Our target is BrxF, a P-loop-containing protein of the BREX-3 system from Chloroflexota, and the sequence we use may be just one domain of it. The site is a mostly helical surface, with a patch of leucines flanked by charged side chains. The binder is a helical miniprotein of 70 residues.

Here is the target: MHGSSIDETALDTAVSHFLASSPYHACLFLIHPEILRLKTAVSHLNRVYNWPTFSVGLELSQALLPIAPKQRSRQANRILPKLVKDYAPGPLLCADIDLLFEPSLSLDPLMLLRQISRQVTLVVGWPGTYQNGILAYAVPEHAHYRTWDSPDLCDHCLFPL

And here is the starting binder: MIKKIGDEDLRLLKIIAFNYFKHLEEKLGRKLSKEEAKKKFKKLLKKYNFELDNFDETLDKFYEEFKKLQ

Modelled complex:
């Protein structure tokens, strides 16, 4: 059939539970190390729920380009919430988030997304893993690999694909 | 005369190029040729008044790296 299948029923159920739980930080993380799997999941939700998709890599990088390199870290913290706010109340499907992990931007991607999710419901494609209470971005061999031990997220906010 | 490009500018430009090429291929439903990708990216950068010397070599590298990730 295809090389990046997902369990659409399980995904739809996870989304329903997330929305019903009404968390204060309304951010659902769809977690998988393979980008194509994340893209398939986001595309499914876009088709089924007609929710808009927002490419962080495309939108934020274009906004940062005219900004002097030394100011990009501080400006990224201000700009991303501003760009996403246009989609309030959501849900908004956030994809291509690798830029948030660039060391030169000095961001805390999890904290930033949680803070935005107070005003815009987010469903985020997260390229990484969630195992034994540890949320990871990327794989250990990756130059920007990063982990959060026991992240402060509700049970319904994390869904491994 | 020749503009200096810092490493952080080059990294950001590569990120823009990769996401833009991916976006274009999805919109068109087909792969981009090298010439098509370079032309489209140059047009995008003009919109932001961003100017590079030795731009073709840099774009060739971006395109070739993008193709390897496919």

All the structures and binding effects I describe are predicted by computation, and none is measured in a laboratory.

At the start, the binder's first helix lies across the target's Leu58, Leu64, Leu65 and Leu99, forming salt bridges with the target's Lys39, Arg72, Asp96 and Glu102. The binder's second helix and the loop after it also reach that Leu65. Mutations are always in the binder, and each mutant is built on, and compared with, the best design so far, which I call the template.

With isoleucine 15 to lysine installed, the binder is predicted to be inferior. Ile15, in the first helix, rests against the target's Leu99 and Glu102. Lysine might seem a good partner for that glutamate, but the mutant finds no reliable placement on the target. The likely cost is putting a charge where a branched hydrocarbon covers a leucine.

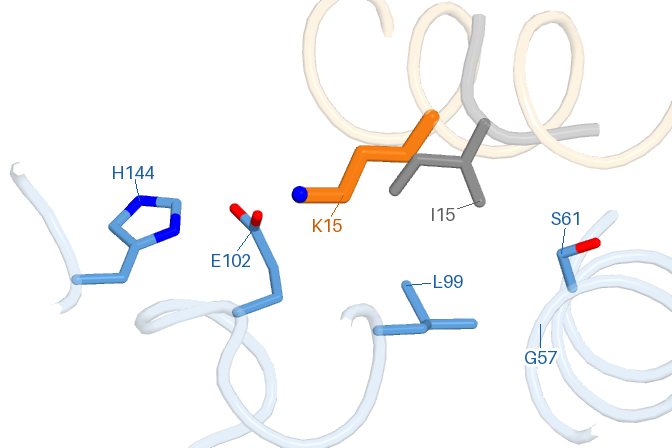
Isoleucine 15 to lysine beside the target's Leu99 and Glu102, with the old side chain gray, the new one orange and target residues blue. Throughout, dashed lines are the polar contacts of just the one model drawn; only those that persist from model to model count as bonds in the text.

The mutant combining aspartate 9 to serine, leucine 12 to histidine, glutamate 26 to aspartate and tyrosine 48 to isoleucine should bind less avidly than the template. In the template, Asp9 and Glu26 pair with the target's Arg72 and Lys39, Leu12 nestles among its Ser61, Leu64, Leu65 and Arg72, and Tyr48 meets its Gln62 and Leu65. The mutant's position is uncertain. Losing a charge and making a greasy contact polar could both hurt, but we cannot separate the changes.

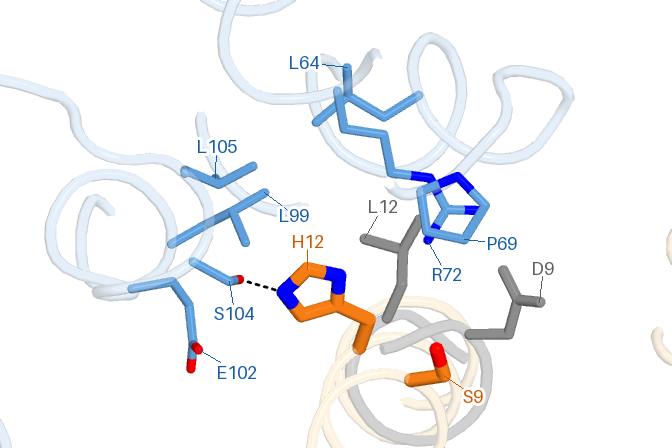
Leucine 12 to histidine and aspartate 9 to serine, near the target's Leu64, Arg72 and Leu99.

Bottom line on glutamate 8 to lysine, arginine 11 to glutamate, leucine 13 to alanine and lysine 22 to arginine: poorer predicted binding. The original residues touch the target's Pro69, Glu102, Leu65 and Asp96, respectively, and no convincing complex emerges once they change. One suspect is position 11, where a salt bridge partner for the target's Glu102 becomes a like charge.

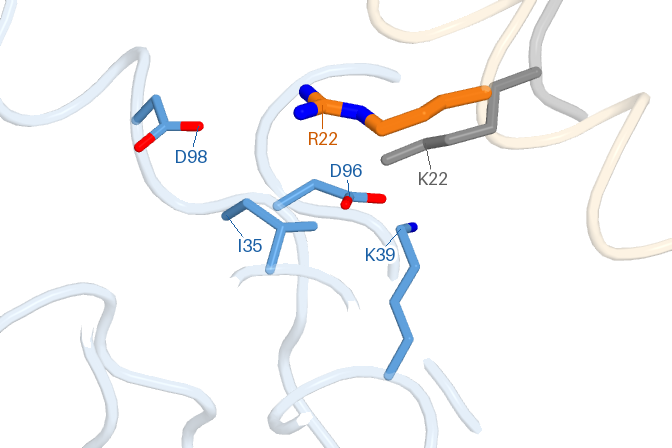
Lysine 22 to arginine, near the target's Lys39, Asp96 and Asp98.

Let's talk about aspartate 9 to tryptophan. It is predicted to hurt binding. The salt bridge to the target's Arg72 is no longer possible, and the mutant does not dock with any certainty. Since this mutation comes alone, we can infer that a bulky neutral ring is a poor substitute for a small acid here.

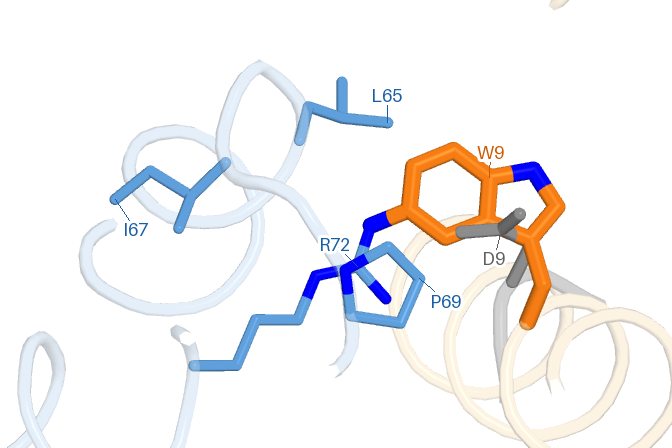
Aspartate 9 to tryptophan, near the target's Pro69 and Arg72.

With tyrosine 48 to alanine installed, we expect a roughly equivalent binder. This second-helix residue gives up the target's Gln62 but still reaches its Leu65, so the tyrosine ring seems dispensable. We keep the starting design as the template.

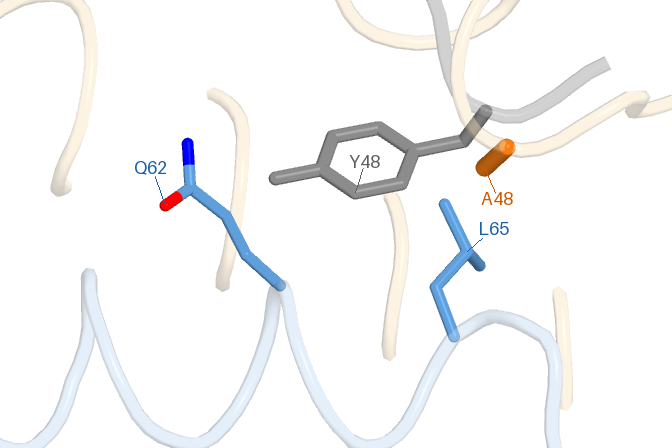
Tyrosine 48 to alanine, beside the target's Gln62 and Leu65.

The mutant with aspartate 9 to glutamate, leucine 12 to alanine and phenylalanine 50 to glutamate should bind more weakly than the template. Position 9 keeps an acid for the target's Arg72. But the binder's Leu12 and its loop residue Phe50 both cover the target's Leu65, and now one shrinks while the other gains a charge. That loss of hydrophobic cover may be why the mutant settles into no clear arrangement.

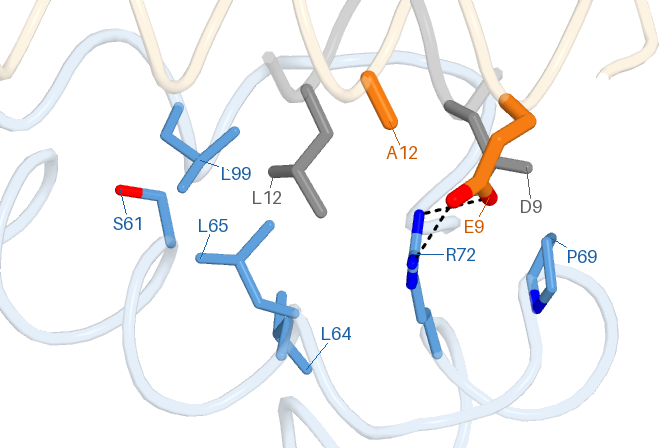
Leucine 12 to alanine and aspartate 9 to glutamate, near the target's Leu64, Leu65 and Arg72.

Bottom line on leucine 59 to alanine: greatly improved predicted binding. Position 59 is in the third helix, and neither side chain holds a contact with the target, yet the first helix adjusts. The binder's Leu12 gains the target's Leu99, Ile15 trades the target's Glu102 for its Gly57, and Arg11 leans more closely on that Glu102. Meanwhile, the binder's Glu8 and Ile16 ease off the target's Pro69 and Leu65, respectively. Perhaps the smaller side chain lets the helices settle differently, though the contacts do not establish a cause. This mutant becomes the template.

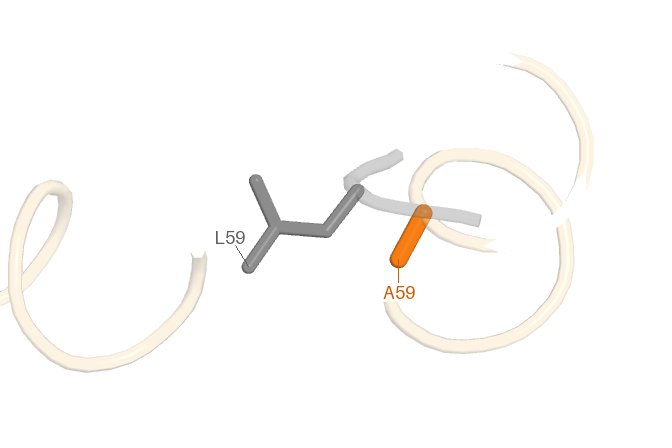
Leucine 59 to alanine, with no target residue close enough to draw.

Let's talk about phenylalanine 50 to tyrosine. The prediction is that it weakens binding. Both rings lie against the target's Leu65, so the contacts do not explain the loss. The added hydroxyl may be unwelcome in these greasy surroundings.

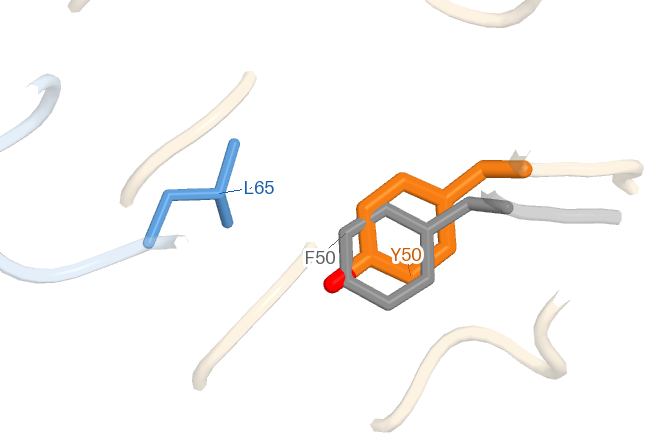
Phenylalanine 50 to tyrosine, beside the target's Leu65.

With leucine 12 to glutamate, isoleucine 16 to arginine and asparagine 19 to tyrosine installed, the computed binder is far inferior. These positions run along one face of the first helix. Leu12 sits in the target's leucine patch, Ile16 meets its Leu58, Ser61 and Gln62, and Asn19 touches that Leu58. The mutant has no dependable bound structure, plausibly because burying new charges on this face means stripping away their water.

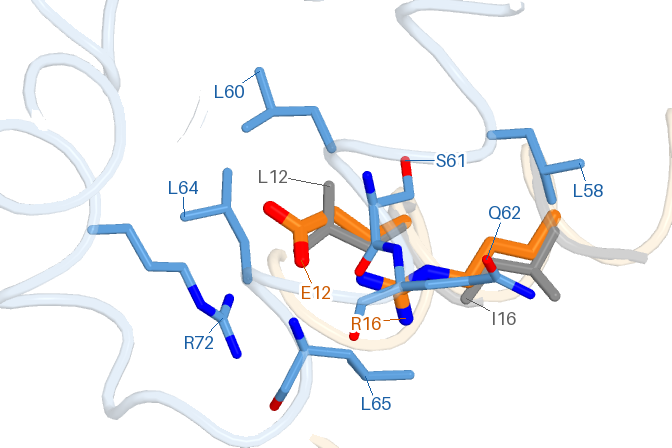
Isoleucine 16 to arginine and leucine 12 to glutamate, laid onto the template's pose near the target's Leu58, Ser61 and Leu65.

The mutant carrying glutamate 8 to arginine, leucine 13 to lysine and isoleucine 15 to leucine should bind far less avidly than the template. In the template, Glu8 only grazes the target's Pro69, Arg72 and Ser104, Leu13 touches its Leu65, and Ile15 fits against its Gly57, Ser61 and Leu99. We cannot tell where the mutant sits. Extra positive charge near the target's Arg72 could be responsible, as could the altered branching at position 15.

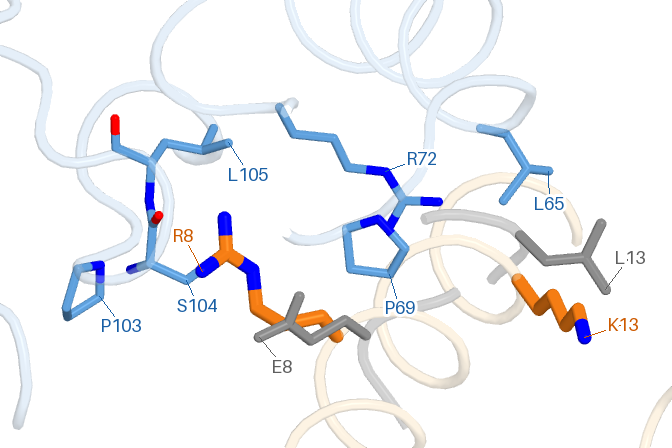
Glutamate 8 to arginine and leucine 13 to lysine, laid onto the template's pose near the target's Leu65, Arg72 and Ser104.

Bottom line on aspartate 9 to glutamate, isoleucine 15 to valine, isoleucine 16 to methionine and phenylalanine 50 to leucine: much poorer predicted binding. Glu9 keeps the bridge to the target's Arg72, but Val15 only brushes its Leu99. Met16 holds the target's Ser61 and exchanges its Leu58 and Gln62 for Leu65, which the binder's Leu13 and Leu50 no longer reach. New polar links, from the binder's Arg11 to the target's His144 and from Lys22 to the target's Asp96, apparently cannot compensate. Even conservative swaps, taken together, seem to spoil the fit.

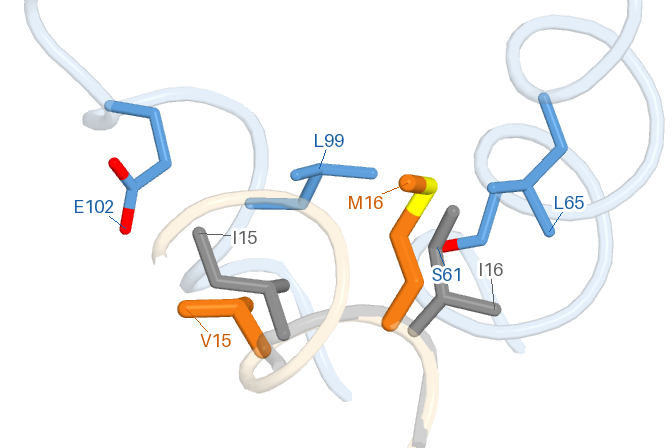
Isoleucine 16 to methionine and isoleucine 15 to valine near the target's Ser61, Leu65 and Leu99, with the old binder laid onto the new pose.

Let's talk about lysine 61 to arginine. It leaves predicted binding about the same. This third-helix position keeps its charge and has no lasting contact with the target either way. The template stays as it is.

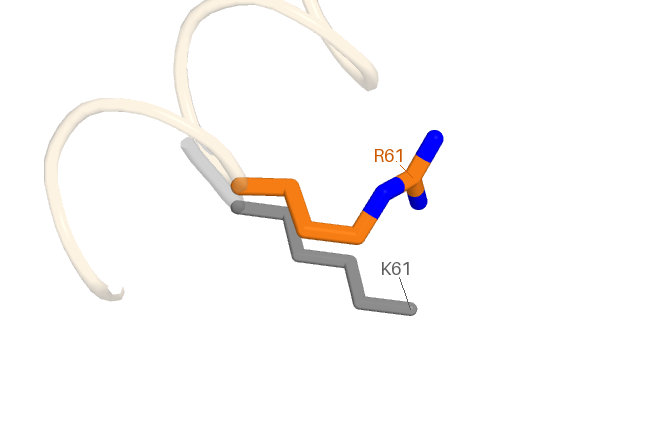
Lysine 61 to arginine, with no target residue within drawing range.

With arginine 11 to lysine, lysine 22 to glutamate, lysine 43 to asparagine and tyrosine 48 to phenylalanine installed, we predict a superior binder. Lys11 preserves the bridge to the target's Glu102. Position 22, previously a positive charge close to the target's Lys39, now forms a salt bridge with it. Phe48 spreads from the target's Leu65 onto its Gln62 and Pro66, while position 43 stays out of contact. The binder's Glu8 also gains a hydrogen bond to the target's Ser104, and its Tyr20 reaches the target's Leu58. Turning repulsion into attraction and broadening the ring's contact are both plausible reasons, but neither is isolated. All four mutations enter the template.

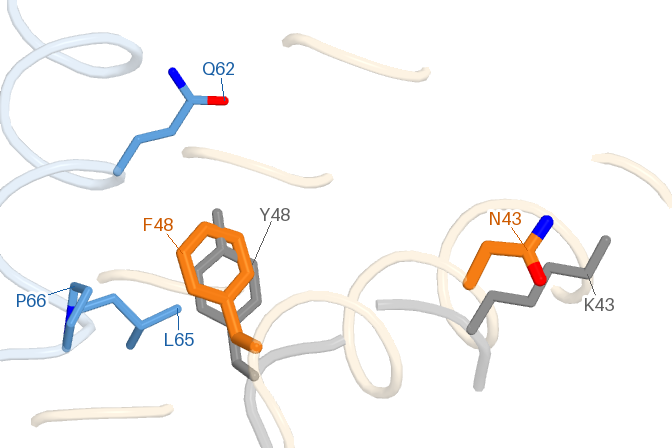
Tyrosine 48 to phenylalanine and lysine 43 to asparagine, shown with the target's Gln62, Leu65 and Pro66.

The mutant with lysine 3 to arginine, glutamate 8 to lysine, aspartate 9 to glutamine and leucine 12 to glutamine should bind far more weakly than the template. Lys3, in the opening loop, merely skims the target's Pro66. The other changes remove the acids that engage the target's Ser104 and Arg72 and put an amide in its leucine patch. Any of these could explain why no trustworthy complex appears.

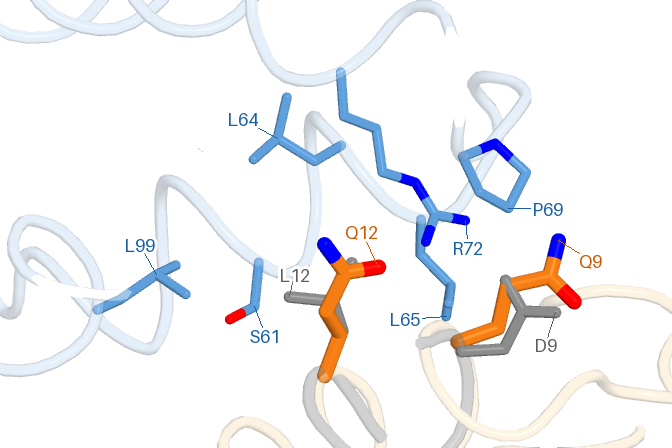
Leucine 12 to glutamine and aspartate 9 to glutamine, laid onto the template's pose near the target's Leu65, Arg72 and Leu99.

Bottom line on leucine 13 to alanine, asparagine 19 to serine and lysine 61 to arginine: improved predicted binding. Ala13 lets go of the target's Leu65. Ser19 stays against the target's Leu58 but lacks asparagine's hydrogen bond to its Ser55, and the binder's Arg61 remains clear of the interface. These losses do not account for a gain. Arg61 alone made little difference on the previous template, which points tentatively to the smaller side chains. We carry all three forward.

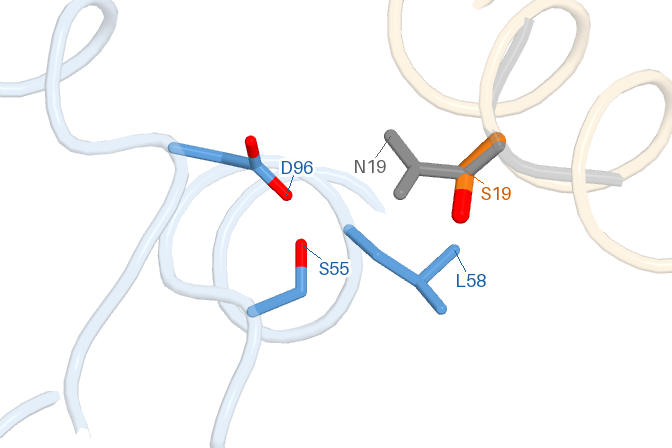
Asparagine 19 to serine, near the target's Ser55, Leu58 and Asp96.

Let's talk about leucine 12 to phenylalanine, lysine 47 to arginine and phenylalanine 48 to valine. Together they are predicted to hurt binding badly. Phe12 reaches the target's Leu105 but loses its Leu65, Val48 retains only the target's Gln62, and Arg47 loses lysine's faint touch on that glutamine. The binder's Ile15 leaves the target's Gly57 and Ser61, and its Tyr20 loses a hydrogen bond to the target's Gln62. New contacts from the binder's Ser19 and Leu44, to the target's Asp96 and Gln62, do not rescue it. Because alanine was tolerated earlier at position 48, I suspect the bulky ring at 12 displaces the helix, though it is not tested alone.

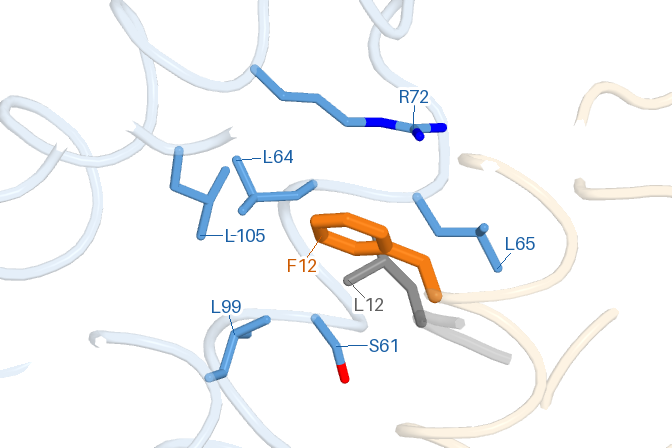
Leucine 12 to phenylalanine, among the target's Leu64, Leu65, Leu99 and Leu105.

The best design overall is therefore the template we now hold, with Lys11, Ala13, Ser19, Glu22, Asn43, Phe48, Ala59 and Arg61 as its changes. It is predicted to bind far better than the starting design, through a confidently modelled interface.

Here is its sequence: MIKKIGDEDLKLAKIIAFSYFEHLEEKLGRKLSKEEAKKKFKNLLKKFNFELDNFDETADRFYEEFKKLQ

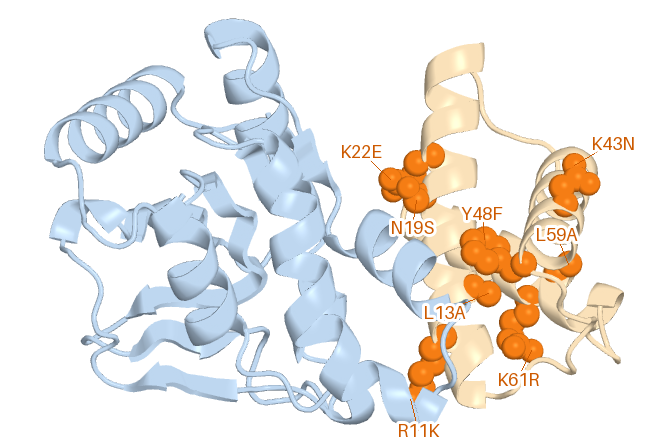
The final complex, with the target pale blue, the binder pale orange and side chains that differ from the start as orange spheres.

So what does this target want? The predictions favor a helix that presents Leu12, Ile15 and Ile16 to the target's leucine patch and its Ser61. The binder's Phe48 and Phe50 cover the target's Leu65, with position 48 apparently the more forgiving, while Ser19 and Tyr20 meet the target's Leu58. Around this core, they favor complementary polar groups: acids at binder positions 9 and 22 for the target's Arg72 and Lys39, a base at 11 for its Glu102, and glutamate at 8 for its Ser104. They also favor alanine at binder position 59, away from the interface, and accept it at 13.

The clearest things to avoid, by these predictions, are lysine at binder position 15, tryptophan at 9 and tyrosine at 50. Every mutant that replaces the binder's Leu12 or Ile16, or reverses the charge at 8 or 11, also fares worse, although those changes always come with others.